# Fitting a minibinder to a DNA repair protein

How does a small protein grip a surface where acidic side chains sit among tryptophans, a proline and polar amides? Charged and polar groups give up water reluctantly, while rings and hydrocarbon need a close fit, and a binder has to accommodate both.

The target here is methylated-DNA--protein-cysteine methyltransferase from Marinococcus. The binder has 71 residues, with an opening loop and two helices. All structures and binding effects are computed by a model rather than measured.

Target sequence: MEAWAASQVFDGIGEVTVVLYEGRVCMLHFGSVEENEDRIKLWLKKHIGASCELRADWHPVHNEVFRELEEYAADERTTFTVPLDMRGTPFQKKVWQALQSIPYGTTKSYAEIAAEADSPKAFRAVGMANNKNPVSIIVPCHRVIGKDGKMVGFGSGIHVKEALLALEKAQAVSR

Starting binder: MPKYPDLNDPEVMRRVRFEARDDQLGMIRTRVSKLRARIESTGGAEREAARAALARYLAINADRLRRLLAM

Each round makes one or more replacements in the current lead, the best binder so far.

## 1. What do A20Y and I60A do together?

In helix 1, A20 only grazes target N63. In helix 2, I60 rests against target V9 and D11.

Prediction: Predicted affinity decreases sharply, and the starting design remains the lead. The model cannot place the variant with confidence. Tyrosine may crowd the interface or alanine may leave a gap, but the two effects cannot be separated.

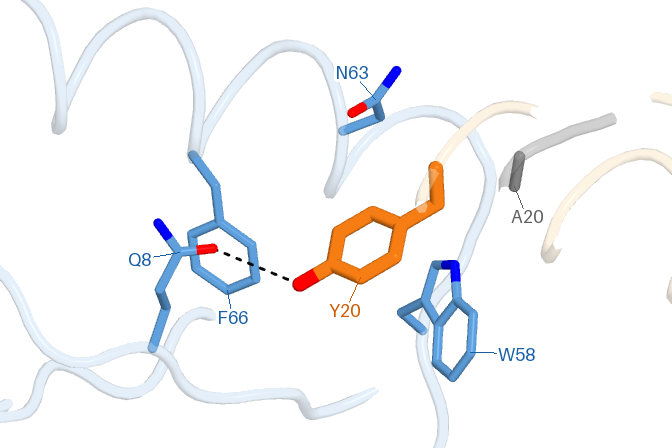
A20Y near target Q8, W58, N63 and F66, with the old side chain gray, the new one orange and target residues blue. In every panel, a dashed line is a polar contact in that particular model; only those that persist from model to model count as bonds in the text.

## 2. How does R31K affect the interface?

R31, in helix 1, lies against target E70 and forms salt bridges with both E70 and E76.

Prediction: The calculation strongly disfavors lysine, so R31 stays. No reliable complex emerges. Since the charge is unchanged, the likely difference is arginine's longer reach and broad guanidinium group, which can engage two carboxylates at once.

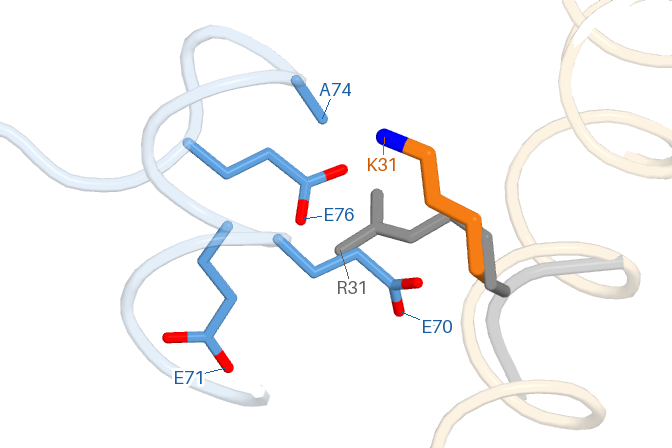
R31K overlaid on the lead's pose, near target E70, E71, A74 and E76.

## 3. What happens with M27R?

M27 sits a turn earlier on helix 1, touching target N63 and R67.

Prediction: Predicted affinity increases, and M27R joins the current lead. The arginine still lies along target R67, hydrogen-bonds to the side chain and backbone of N63, and forms a salt bridge with E70. Binder R31 loses its bridge to that glutamate, and binder Y57 its packing against it. Arginine probably repays these losses by combining a methionine-like stem with a polar tip.

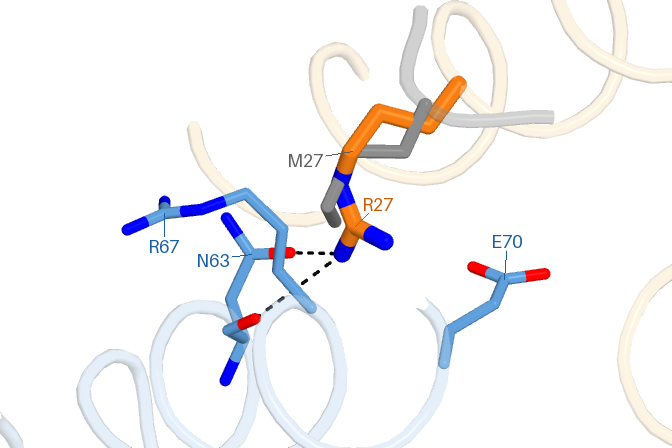
M27R with target N63, R67 and E70.

## 4. What comes of pairing R17L with D23L?

Both are in helix 1. R17 forms a salt bridge with target D57, hydrogen-bonds to the W58 backbone, and touches W58 and P60. Binder D23 hydrogen-bonds to target N63.

Prediction: The pair is heavily disfavored by the calculation and is dropped. The binder's placement becomes uncertain. Leucine can make none of those polar bonds, though either replacement could be responsible.

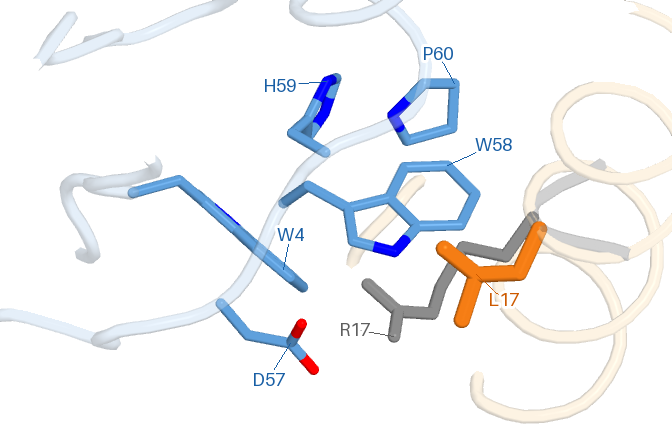
R17L overlaid on the lead's pose, near target W4, D57, W58 and P60.

## 5. What does D23F do by itself?

This exchanges the binder's aspartate, hydrogen-bonded to target N63, for an aromatic ring.

Prediction: Predicted affinity decreases steeply, leaving the current lead unchanged. There is no dependable structure to inspect. One possibility is that, in this sequence, the ring deprives target N63 of a polar partner without compensation.

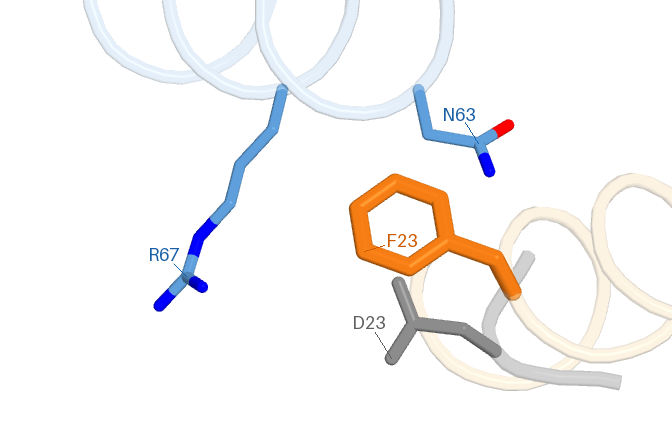
D23F beside target N63 and R67.

## 6. How does A20S fare?

In the current lead, A20 nestles against target W58. Serine adds only a hydroxyl group.

Prediction: The calculation strongly disfavors the replacement, and it is set aside. The model finds no convincing arrangement. A hydroxyl is costly to strip of water, and with its present neighbors it may gain too little in return.

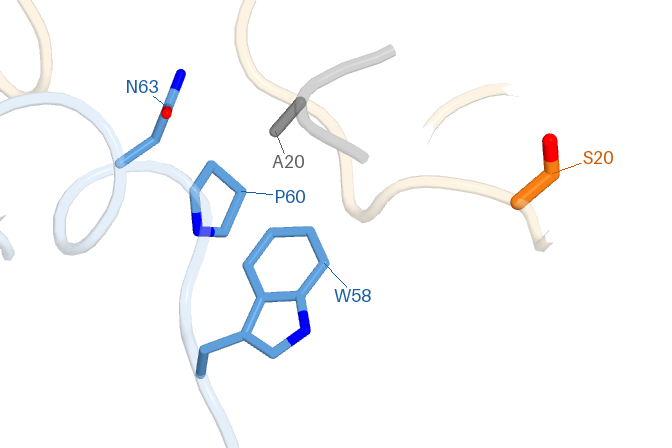
A20S overlaid on the lead's pose, near target W58, P60 and N63.

## 7. What is the effect of M13W?

M13, early in helix 1, leans on target W4. The replacement offers that tryptophan a second one.

Prediction: Modelled affinity decreases greatly, so the lead keeps methionine. The variant has no well-defined binding position. A bulky, rigid indole may not fit where a flexible chain does.

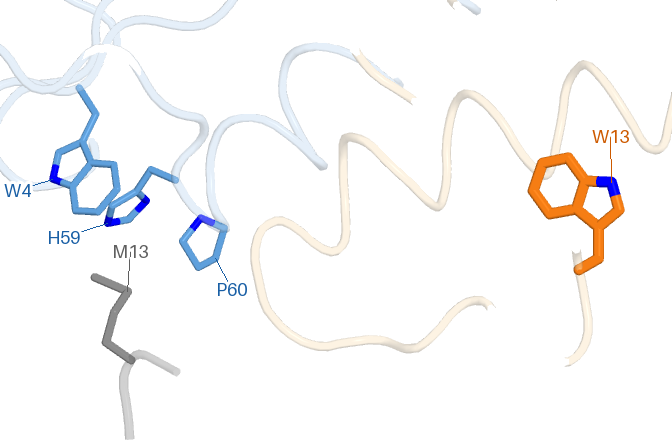
M13W overlaid on the lead's pose, near target W4, H59 and P60.

## 8. What happens when A20S and D23F are combined?

The replacements from rounds 5 and 6 now arrive together. Beforehand, A20 touches target W58 and D23 hydrogen-bonds to target N63.

Prediction: The pair is favored by the calculation and becomes part of the current lead. S20 hydrogen-bonds to target N63, while F23 lies across target N63 and R67. Elsewhere, binder L7 gains contact with target H59, binder R17 comes near the like charge of target R55, and binder R27 loses its bond to the N63 side chain.

Each replacement alone is strongly disfavored. Plausibly, serine takes over the polar role at target N63, freeing position 23 for packing.

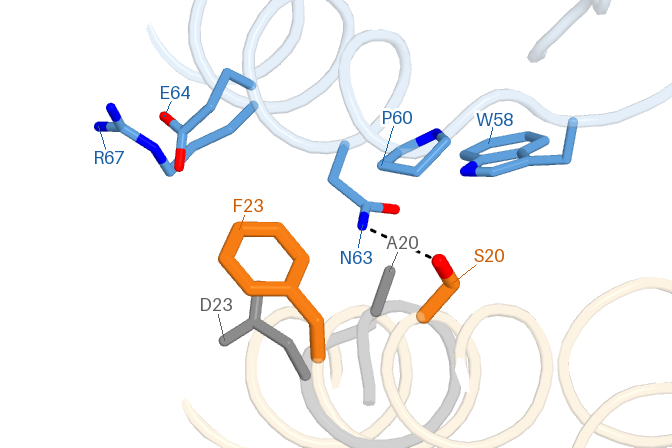
A20S and D23F with target W58, P60, N63, E64 and R67.

## 9. How do F23N and I60L change things?

F23 covers target N63 and R67, and I60 contacts target V9 and D11.

Prediction: A large decrease in predicted affinity rules out the pair. The modelled complex is too uncertain to interpret. Losing the ring may cost packing, and leucine's different branching may also matter.

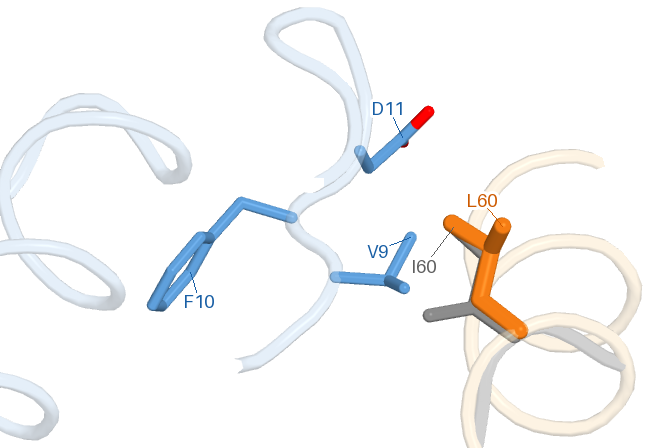
I60L overlaid on the lead's pose, near target V9, F10 and D11.

## 10. What do Y4P and L7R do in the opening loop?

Y4 touches target G23 and H59, while L7 sits against target W4 and H59.

Prediction: The calculation disfavors this variant by a wide margin, and the lead stands. No trustworthy placement results. Proline removes a ring and restricts the backbone, and arginine brings charge to a nonpolar contact, so either could unseat the loop.

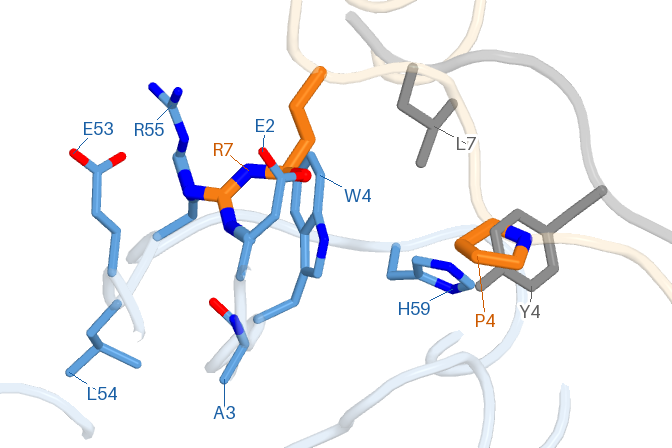
L7R and Y4P near target E2, W4, R55 and H59.

## 11. What follows from A62R?

A62, in helix 2, has no consistent contact with the target.

Prediction: Computed affinity increases, and A62R is carried forward. The arginine has no regular partner on the target either, so the contacts do not explain the gain.

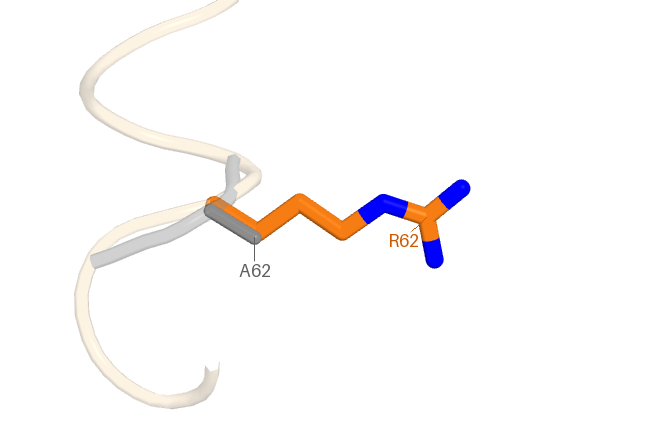
A62R, with no target residue near enough to draw.

## 12. How do K3R and M13R fare together?

K3, in the opening loop, makes no lasting target contact. M13 rests on target W4.

Prediction: Predicted affinity decreases, and the pair is not adopted. R3 remains unengaged. R13 keeps the contact with target W4 but lies close to positively charged R55. Repulsion in this arrangement may contribute, although neither replacement is tested alone.

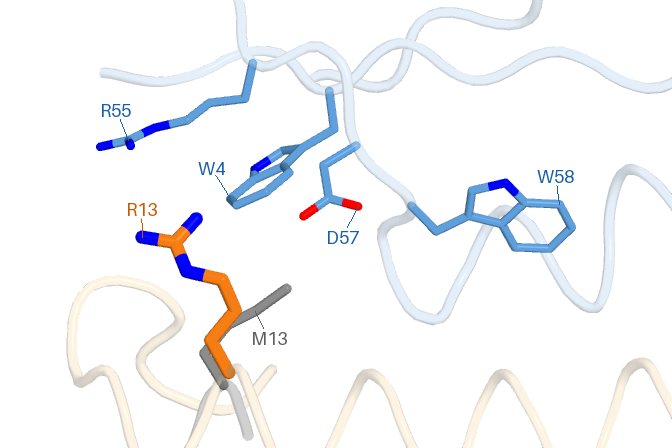
M13R with target W4, R55, D57 and W58.

## 13. What about M13R with F18R and R67E?

M13 again starts against target W4. Neither F18 in helix 1 nor the binder's own R67 in helix 2 steadily touches the target.

Prediction: The calculation favors the trio, and all three enter the current lead. R13 still touches target W4, but now forms a salt bridge with D57 and a hydrogen bond to the W58 backbone. In the binder's loop, L7 reaches target P60, and N8 hydrogen-bonds to target E2 and R55.

Binder R18 and E67 find no steady partners. The new bonds may explain the gain, but round 12 cautions against crediting M13R alone.

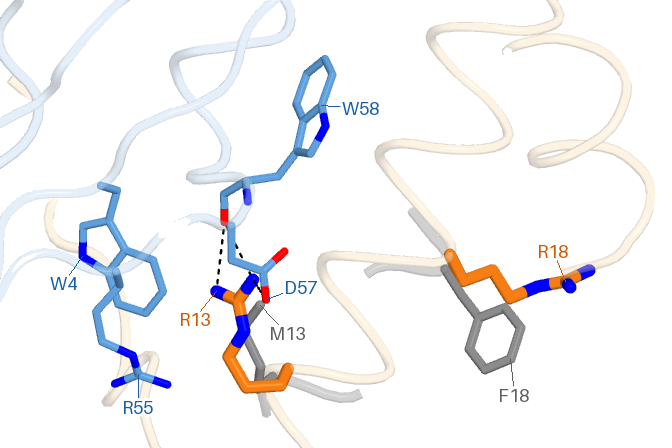
M13R and F18R with target W4, R55, D57 and W58.

## 14. What results from M1R and R56P?

M1, at the binder's tip, has no persistent target contact. R56, in helix 2, lies against target D11 and forms a salt bridge with it.

Prediction: Expected affinity decreases sharply, and neither replacement is kept. The model cannot settle on a complex. Proline is the likelier cause, since it removes the charge and tends to break helices, but its effect is not isolated.

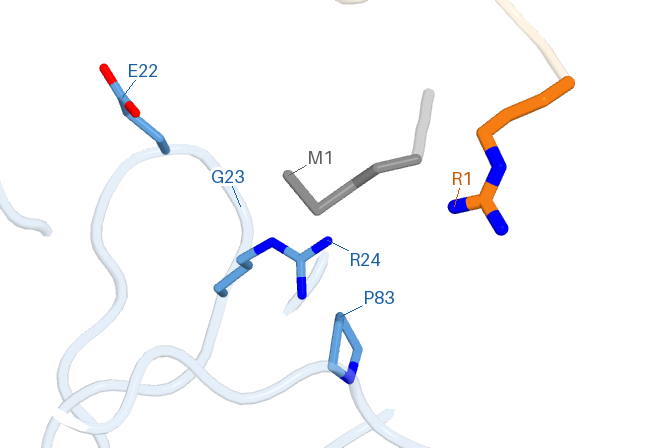
M1R overlaid on the lead's pose, near target E22, G23, R24 and P83.

## 15. What does F23T change?

The binder's ring, which spans target N63 and R67, gives way to a small, branched, polar side chain.

Prediction: Threonine is strongly disfavored by the calculation, so F23 stays. T23 touches target N63 but no longer R67. Other binder contacts go too: L7 with target P60, R13 with the target W58 backbone, and Q24 with target Q8. Binder R13 also nears the like charge of target R55.

New contacts from I60 to target F10 and from R64 to target Q8 apparently do not compensate. The ring may help seat the whole binder.

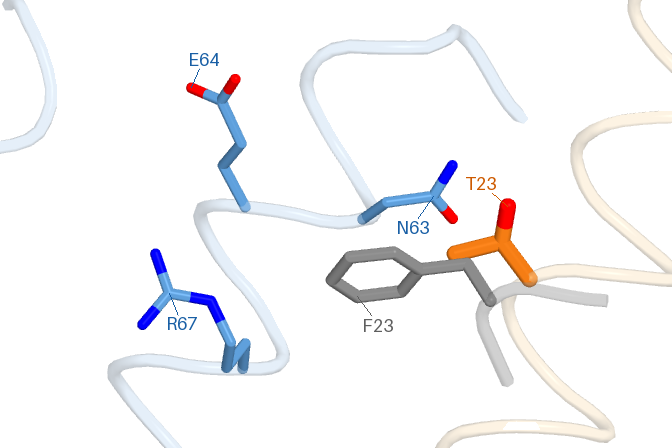
F23T beside target N63, E64 and R67.

## 16. How does the design respond to L7E and R31L?

In the loop, L7 touches target W4, H59 and P60. In the current lead, R31 again bridges target E70 and E76.

Prediction: Predicted affinity decreases greatly, and the lead is retained. No binding arrangement is reliable. Putting charge in a nonpolar contact and hydrocarbon between carboxylates could each be costly.

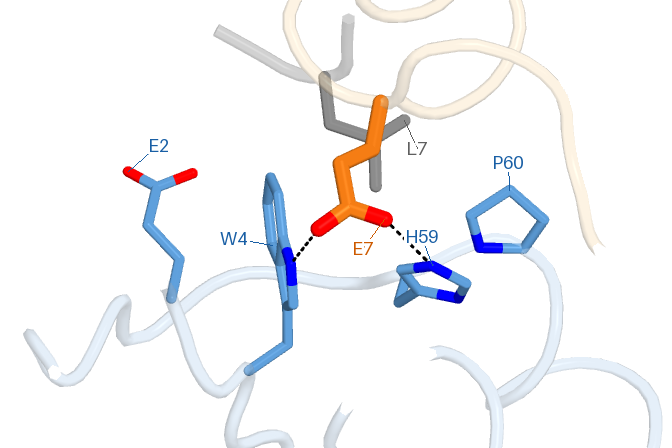
L7E near target E2, W4, H59 and P60.

## 17. What does R27M do in this setting?

This restores the starting residue. R27 now hydrogen-bonds to target Q8, lies against F66, R67 and E70, and forms a salt bridge with E70.

Prediction: The reversal is disfavored by the calculation, and R27 stays. Methionine touches target R67 and E70 but loses the salt bridge, the Q8 bond and the F66 contact. Binder Q24 also loses its bond to target Q8. As in round 3, arginine's polar tip seems to add something that packing cannot.

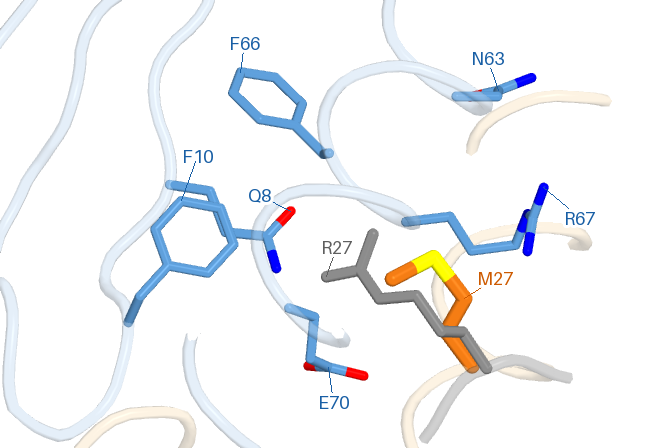
R27M among target Q8, F10, N63, F66, R67 and E70.

## The resulting design

The best design comes from round 13 and carries M13R, F18R, A20S, D23F, M27R, A62R and R67E. The calculation favors it far above the start and models its interface with confidence.

Final binder: MPKYPDLNDPEVRRRVRRESRDFQLGRIRTRVSKLRARIESTGGAEREAARAALARYLAINRDRLRELLAM

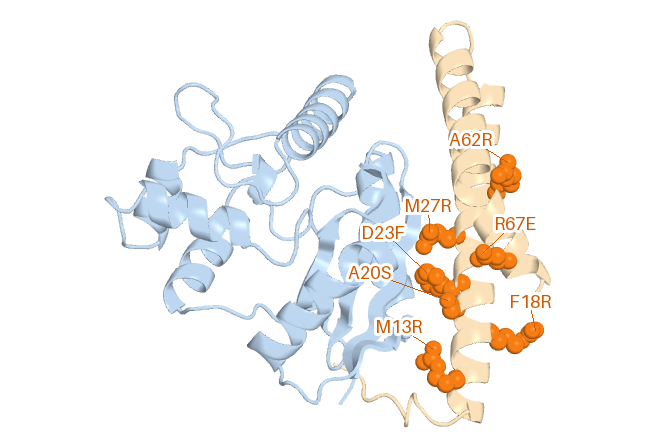
The whole final complex, with the target pale blue, the binder pale orange and the replaced side chains as orange spheres.

## What this target wants from a binder

The predictions favor long, positive side chains facing the target's acids. The clearest cases are binder R27 and R31 at target E70 and E76, where methionine at 27 and even lysine at 31 are disfavored. Further modelled salt bridges, not tested individually, join R13 and R17 to target D57, K34 to target E76, and R56 to target D11.

Around target N63 and R67, the calculation favors a partnership: a small hydrogen-bonding serine at binder position 20 and an aromatic ring at 23, introduced together. Nonpolar packing completes the modelled interface, with binder Y4, L7 and V16 on the target's W4 and H59–V61 patch, and binder I60 against target V9.

The predictions argue against tryptophan at binder position 13, threonine at 23, and either half of the S20/F23 pair alone. On the weaker evidence of combined replacements, they also discourage charge at 7, proline at 4 or 56, leucine at 17 and reshaping I60.